Target, an AcrR family transcriptional regulator from Micrococcales: MSLIKDDGNDADAPEPDAPAPKHRRRGEDLEIALLDAAWEEFKAVGFYDLTIDAVAQRAGTSRAVLYRRWPGKVELVAAAARHVILKGRGPAPEPTGSLREDLIEMMRWANRTDVRTLIDATQHVGIYLAGEGLTFADIRQLFMQGRPVRSFSPIELAVQRGEVDPRNVTARTASLPFDLFRHEVILNAQPLSDETINEIVDDIVLPLLTRKRDDA

Starting design, a 68-residue minibinder: MKEILKRIMEHAEEIGEMVEDPFKYNAAMETYLAIAALIIAFGGDMSEEEVIKILDKEFEELKEELRS

Predicted complex (target, then binder):
Amino acid sequence: MSLIKDDGNDADAPEPDAPAPKHRRRGEDLEIALLDAAWEEFKAVGFYDLTIDAVAQRAGTSRAVLYRRWPGKVELVAAAARHVILKGRGPAPEPTGSLREDLIEMMRWANRTDVRTLIDATQHVGIYLAGEGLTFADIRQLFMQGRPVRSFSPIELAVQRGEVDPRNVTARTASLPFDLFRHEVILNAQPLSDETINEIVDDIVLPLLTRKRDDA
Amino acid sequence: MKEILKRIMEHAEEIGEMVEDPFKYNAAMETYLAIAALIIAFGGDMSEEEVIKILDKEFEELKEELRS
């Protein structure tokens, strides 16, 4: 709980002549620093060795400040992960009018995440699902069932522009760019190189989506 | 079906109702599922009720981020 905080000092602090937005953002800046410290500690020692005390020490704050927001290390690491994923990815790309550019930019955007943590989490979820007699396909089917179909907009826009014959668009071909992306991440435990992204788009996805359909 | 999976499905359905843009929907779903995966992976010694409480809190935080 941070009742009395500003840009300057704690006790007897003179009110700095700082802009009002900076003073109103001090609590937000503290939270970001705490989550960054938690993420750095998690990367350094792993989940089981991580302690609230060590995170507080790294952040230059007290254990009590952390406990008010995150009573346990699962809560703290989850909040830190949310912060890092959202910060690292940034805003989704805007359409460019080119299917090729849109696919590449979307893969680059997806590539801006902490790949190692995502892989570790996916493996643990897979183990949990297997214990329940379920697969990732079962979960995906439950999430998609009963929902209005929403097409991935770069492919939809490319069909509208005449760049893609709609007969080339199926559930399989529409998901293929992400399927290949996820496969590479799982295999290599690293972000995709630009060369790999270009290969996926130029050598596989574009030829498949833009192929000519013969009537004979 | 476990109560954890039911709650994750409820959260996923709510994301679909909140987010119209397919790009932003996919990003929100990937973010939520990554967070849920971490909670499940590291909450193995916790009860289902405790895991669900953490999932609920993180989902509320994600909704705040989606609104801003």
């Amino acid at each position: 709980m941070s009742l009395i905080k500003d840009d300057g000092n704690d006790a007897d602090a003179p009110e700095p002549d700082a802009p009002a937005p900076k003073h109103r953002r001090r609590g937000e800046d503290l939270e970001i620093a705490l989550l960054d410290a938690a993420w750095e500690e998690f990367k350094a020692v792993g989940f089981y060795d991580l302690t609230i005390d060590a995170v507080a020490q790294r952040a230059g704050t007290s254990r009590a400040v952390l406990y008010r927001r995150w009573p346990g290390k699962v809560e703290l690491v989850a909040a830190a992960a949310r912060h890092v994923i959202l910060k690292g990815r940034g805003p989704a790309p805007e359409p460019t009018g080119s299917l090729r550019e849109d696919l590449i930019e979307m893969m680059r955007w997806a590539n801006r995440t902490d790949v190692r943590t995502l892989i570790d989490a996916t493996q643990h979820v897979g183990i949990y699902l297997a214990g329940e007699g379920l697969t990732f396909a079962d979960i995906r089917q439950l999430f998609m069932q009963g929902r209005p179909v929403r097409s991935f907009s770069p492919i939809e826009l490319a069909v509208q522009r005449g760049e893609v014959d709609p007969r080339n668009v199926t559930a399989r071909t529409a998901s293929l760019p992400f399927d290949l992306f996820r496969h590479e991440v799982i295999l290599n435990a690293q972000p995709l190189s630009d060369e790999t992204i270009n290969e996926i788009v130029d050598d596989i996805v574009l030829p498949l989506l833009t192929r000519k359909r013969d009537d004979a | 079906m476990k109560e954890i999976l039911k709650r994750i499905m409820e959260h996923a359905e709510e994301i679909g109702e909140m987010v119209e843009d397919p790009f932003k929907y996919n990003a929100a779903m990937e973010t939520y599922l990554a967070i849920a995966a971490l909670i499940i992976a590291f909450g193995g010694d916790m009860s289902e009720e405790e895991v669900i409480k953490i999932l609920d809190k993180e989902f509320e935080e994600l909704k705040e981020e989606l609104r801003s």

The site is largely helical. The binder's second helix lies along hydrophobic target residues including Phe47, Val77, Ile85, Trp109 and Phe143, while its third helix meets target Val74, Arg82 and Leu86. All structures and binding changes here come from computational prediction, not from experiment.

Step 1 combines F23W, T31K and L38H in the second helix and is predicted to destabilize the complex greatly. The pose shifts, with binder Trp23 spreading over target Pro93, Pro95 and Leu157. Binder Lys31 loses threonine's contact with target Ile85 and brings a positive charge near target Arg82, while His38 puts a polar ring against target Ala121. Any of these could contribute, and the starting design remains the parent sequence.

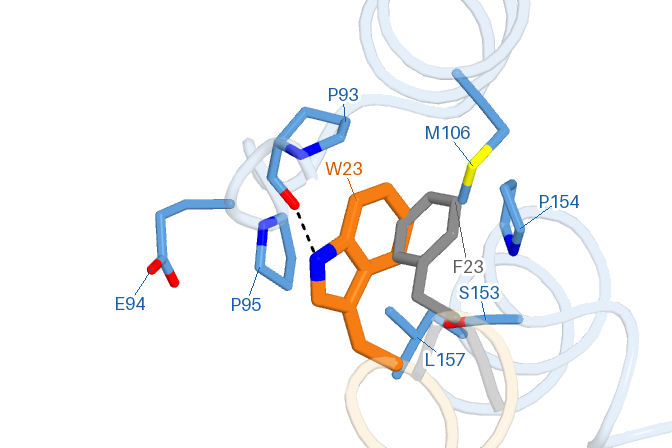
F23W beside target Pro93, Pro95 and Met106, with the old side chain gray, the new one orange and target residues blue. Throughout, dashed lines are the polar contacts of just the one model drawn; a bond that most other predictions lack is treated as absent in the text.

Step 2 makes F42L, E58N and E65K, and predicted affinity is lower. Binder Leu42 keeps phenylalanine's contacts with target Phe47 and Val77, and Lys65 still touches target Leu86. Binder Asn58 trades a salt bridge to target Arg82 for a hydrogen bond and loses packing on target Ala78 and Ala79. That may be costly, although binder Glu61 picks up a bridge to the same arginine. The set is dropped.

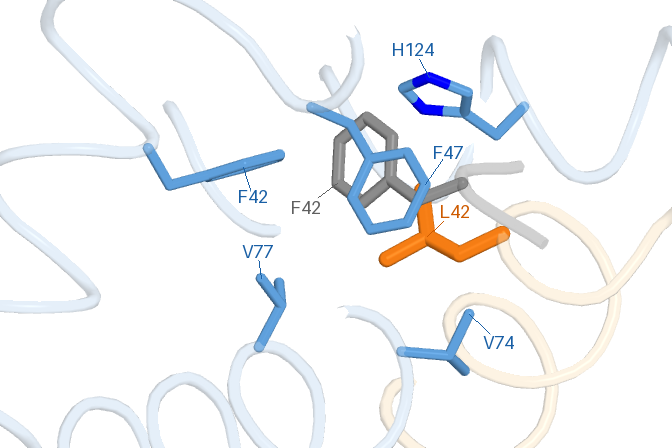
F42L with target Phe42, Phe47, Val74 and Val77.

In step 3, F42L alone is predicted to stabilize the complex. At the end of the second helix, the leucine gives up target Phe42, keeps target Phe47 and Val77, and reaches target Val125. A smaller, branched side chain seems to fit this hydrophobic patch better, which points to the third-helix substitutions as the problem in step 2. F42L joins the parent sequence.

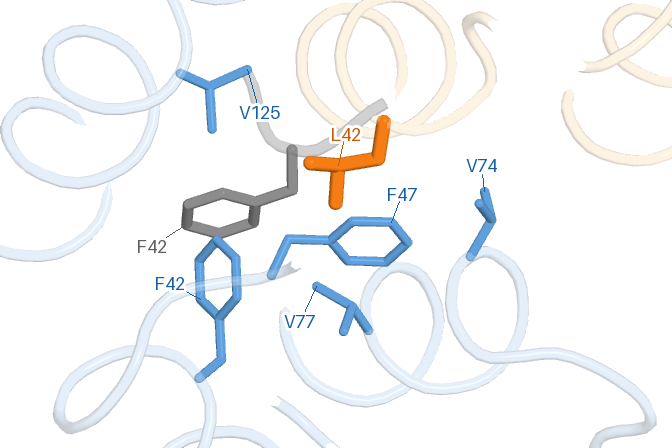
F42L among target Phe47, Val77 and Val125.

Step 4, Y25D, lowers predicted affinity and is discarded. Binder Tyr25, early in the second helix, rests against target Arg147, whereas the short aspartate only grazes target Ser151. The pose moves, and binder Gly16 loses its backbone hydrogen bond to that arginine. The ring probably provides packing that a carboxylate cannot replace.

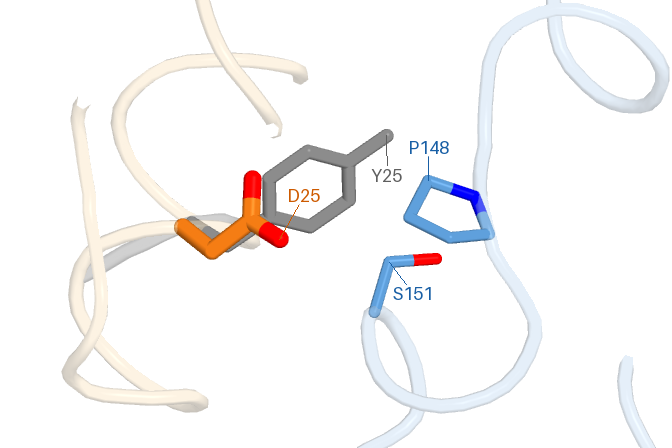
Y25D near target Pro148 and Ser151, with the old binder laid onto the new pose.

With E65L in step 5, predicted affinity falls sharply. Binder Glu65, in the third helix, lies against target Leu86, yet a leucine there makes almost no contact with it. The binder shifts and loses distant contacts with target Arg147 and Val149. The local contacts do not explain so large an effect. The parent sequence keeps its glutamate.

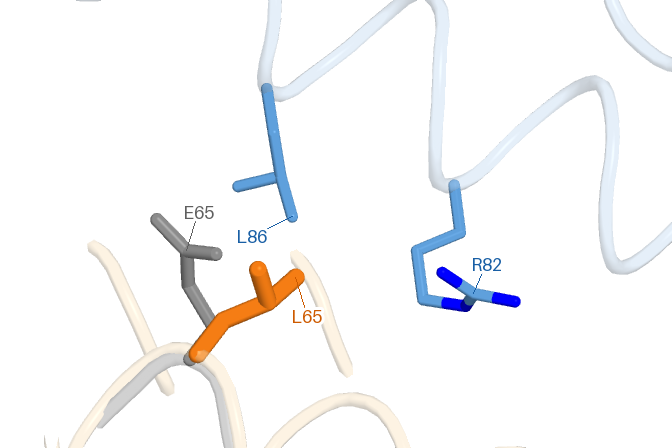
E65L near target Arg82 and Leu86, with the old binder laid onto the new pose.

Step 6 introduces E20D, and predicted affinity is higher. In the loop between the first two helices, binder Glu20 hydrogen-bonds to target Ser151. The shorter aspartate instead packs against target Arg150 and forms a salt bridge with it, and the backbone of binder Gly16 gains a hydrogen bond to the same arginine. The shorter reach appears to position the side chain better, and E20D is carried forward.

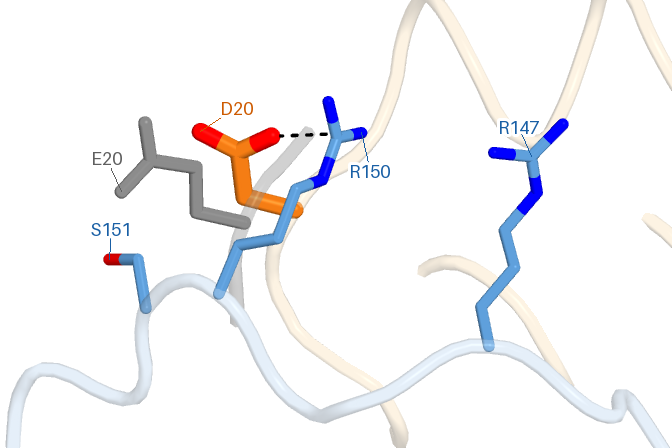
E20D with target Arg147, Arg150 and Ser151.

Y25F, M29L and A37Q, made together in step 7, are predicted to stabilize the complex. Binder Tyr25 and Met29 only brush target Leu142 in the parent sequence. Now Phe25 packs against target Phe143, Met144 and Arg147, and Leu29 also meets Met144. Binder Gln37 exchanges alanine's contact with target Ala121 for a hydrogen bond to target Thr122 and packing on target Phe136. These gains plausibly outweigh the lost salt bridge between binder Glu30 and target Arg89, though no single substitution can be credited. All three enter the parent sequence.

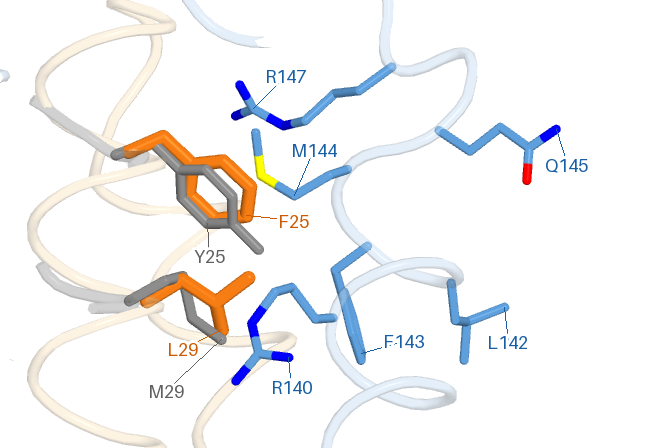
Y25F and M29L beside target Leu142, Phe143, Met144 and Arg147.

Step 8, F23V, is predicted to be strongly destabilizing. Binder Phe23 by now fills a hydrophobic pocket that includes target Met106, Met107, Phe152, Phe178 and Phe181. Valine keeps only Met106 of that pocket and, in a shifted pose, touches target Pro93 and Pro95. It is probably too small to anchor the helix, and phenylalanine stays.

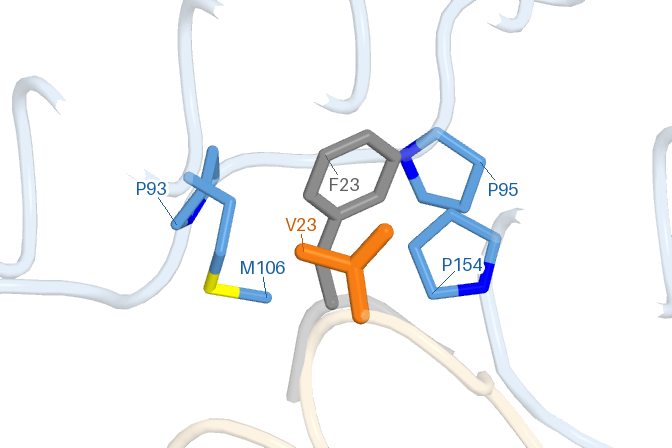
F23V near target Pro93, Pro95 and Met106, with the old binder laid onto the new pose.

Step 9 combines K24T, L33E and L42Y, giving much lower predicted affinity. Binder Thr24 loses lysine's packing on target Trp109. Binder Glu33 leaves the site that leucine occupies among target Phe136, Ile139 and Arg140, and touches target Phe143 instead. Binder Tyr42 hydrogen-bonds to target His124 but gives up target Val77. The pose shifts, and lost nonpolar packing is a likely cause, though it cannot be pinned on one position. None is retained.

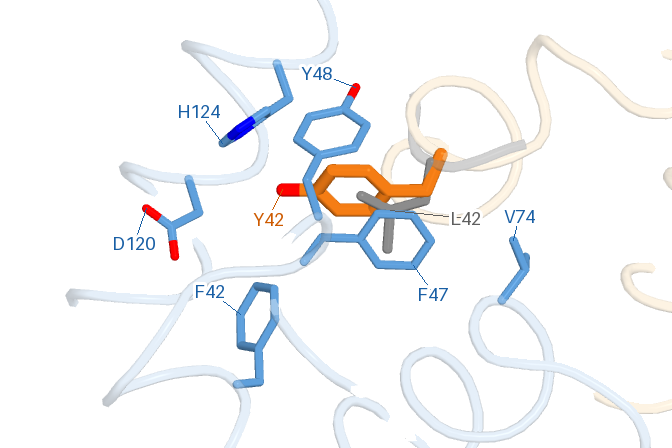
L42Y with target Phe47, Val74 and His124, with the old binder laid onto the new pose.

In step 10, I8V, F25E and L42Y also bring a large predicted destabilization. Binder Val8, in the first helix, moves from target Phe136 to Phe143 as the pose changes. Binder Glu25 makes no stable contact where phenylalanine was well packed, echoing the aspartate of step 4, and Tyr42 again loses target Val77. Tyrosine is suspect but is never tested alone. The parent sequence stands.

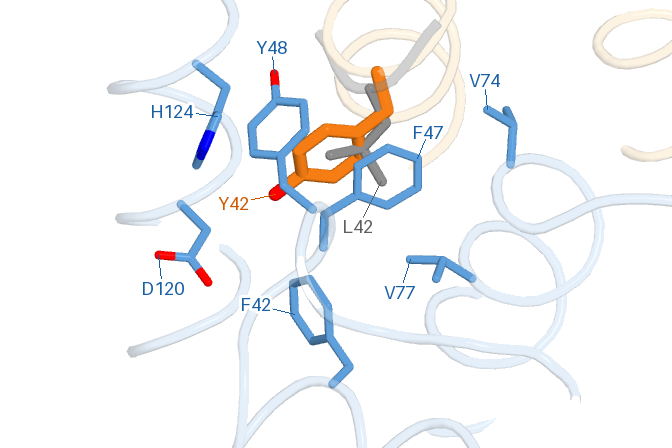
L42Y with target Phe42, Phe47 and His124, with the old binder laid onto the new pose.

Step 11, D20N, leaves predicted affinity essentially unchanged. The asparagine still packs against target Arg150 and Ser151, and a hydrogen bond replaces the salt bridge. Given the gain from E20D, length seems to matter more here than charge. Aspartate is kept.

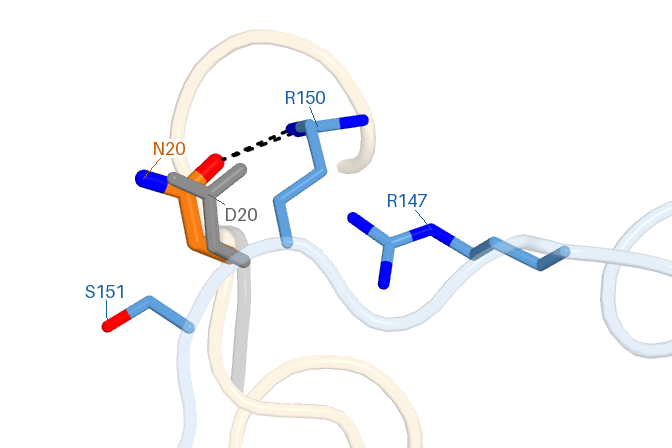
D20N with target Arg147, Arg150 and Ser151.

L33R, in step 12, is predicted to destabilize the complex severely and is set aside. The variant has no reliable pose, so its contacts cannot be interpreted. Binder Leu33 sits against target Phe136, Ile139 and Arg140, and an arginine would presumably put a bulky positive group between nonpolar side chains and a like charge.

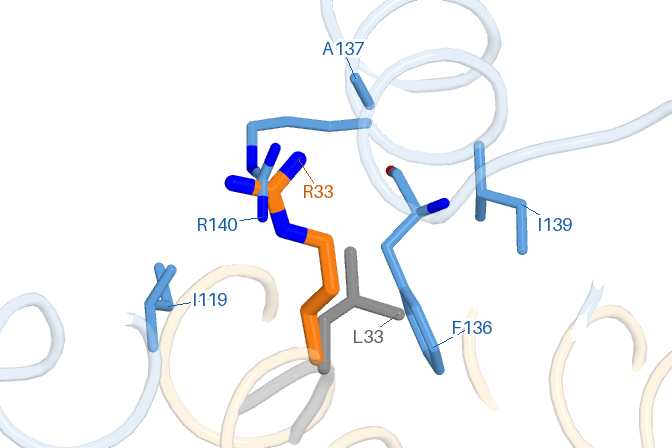
L33R near target Phe136, Ile139 and Arg140, with the variant laid onto the earlier design's pose.

Step 13 makes A41I, with no appreciable change in predicted affinity. Binder Ala41, late in the second helix, touches target Thr122 and Val125. Isoleucine keeps only Val125, while binder Gln37 and Leu42 pick up contacts nearby. The changes may simply balance, and the substitution is not adopted.

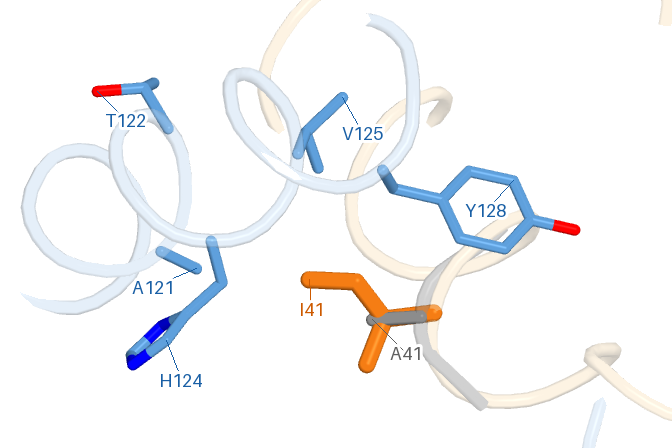
A41I beside target Thr122, Val125 and Tyr128.

For A41L in step 14, predicted affinity again stays about level. Leucine touches the same target residues as alanine, Thr122 and Val125, suggesting that there is room for bulk but little to gain from it. Alanine remains.

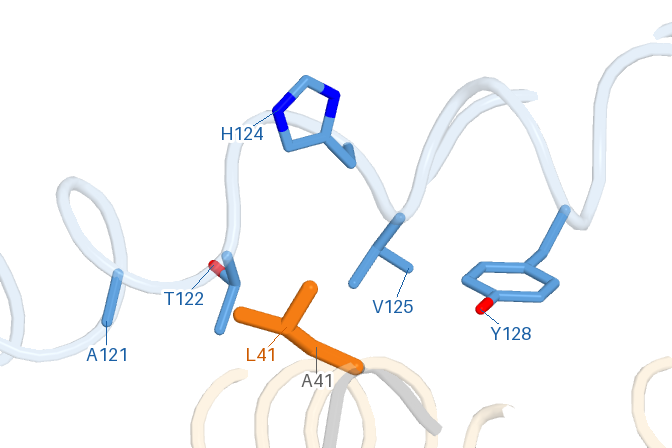
A41L beside target Thr122, Val125 and Tyr128.

Step 15, I8E, is predicted to destabilize the complex markedly. Binder Ile8 packs against target Phe136, whereas glutamate scarcely reaches target Phe143. The pose shifts, separating binder Met1 from target Leu129 and breaking the salt bridge between binder Asp20 and target Arg150. A charge probably suits this aromatic surface poorly, and isoleucine is kept.

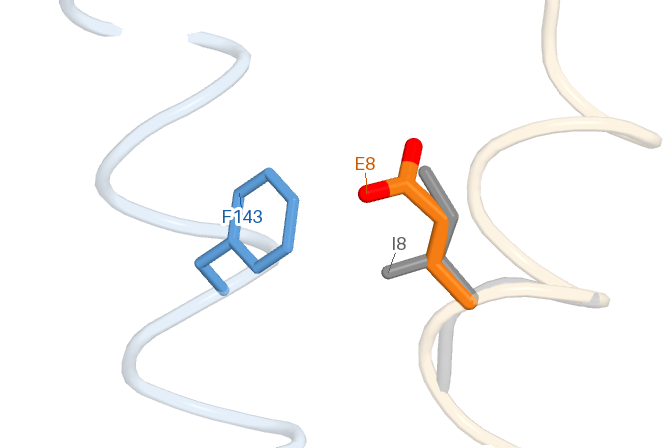
I8E near target Phe143, with the old binder laid onto the new pose.

The best design is the parent sequence from step 7, carrying E20D, Y25F, M29L, A37Q and F42L. Its predicted affinity is far higher than that of the starting design, and its interface is modelled with confidence.

Final design: MKEILKRIMEHAEEIGEMVDDPFKFNAALETYLAIAQLIIALGGDMSEEEVIKILDKEFEELKEELRS

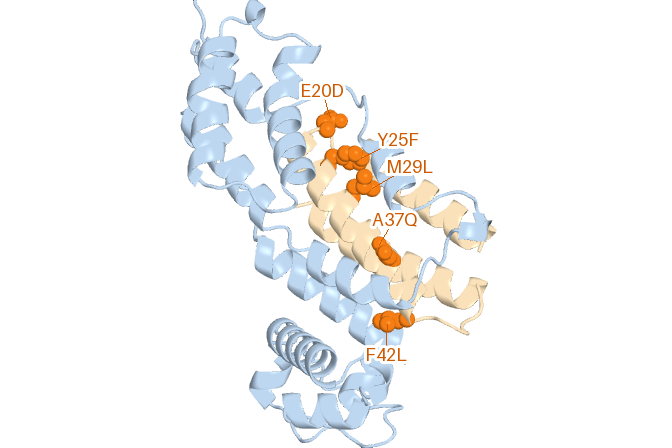
The whole final complex, with the target pale blue, the binder pale orange and side chains that differ from the start as orange spheres.

For this target, the predictions favor a well-packed, mostly hydrophobic second helix. They favor binder Phe23 in the pocket around target Phe178, Leu42 against target Phe47 and Val77, and both Leu33 and the first helix's Ile8 against target Phe136. Binder Phe25 and Leu29 on target Met144, with Gln37 bonded to target Thr122, are favored as a group. Binder position 20 suits a short polar side chain, aspartate or asparagine, facing target Arg150, while position 41 accepts alanine, isoleucine or leucine. In the third helix, the predictions favor keeping Glu65 and, less certainly, Glu58 beside target Arg82. They disfavor shrinking binder Phe23 and placing the tested charges at binder positions 8, 25 and 33, with weaker evidence against tyrosine at 42.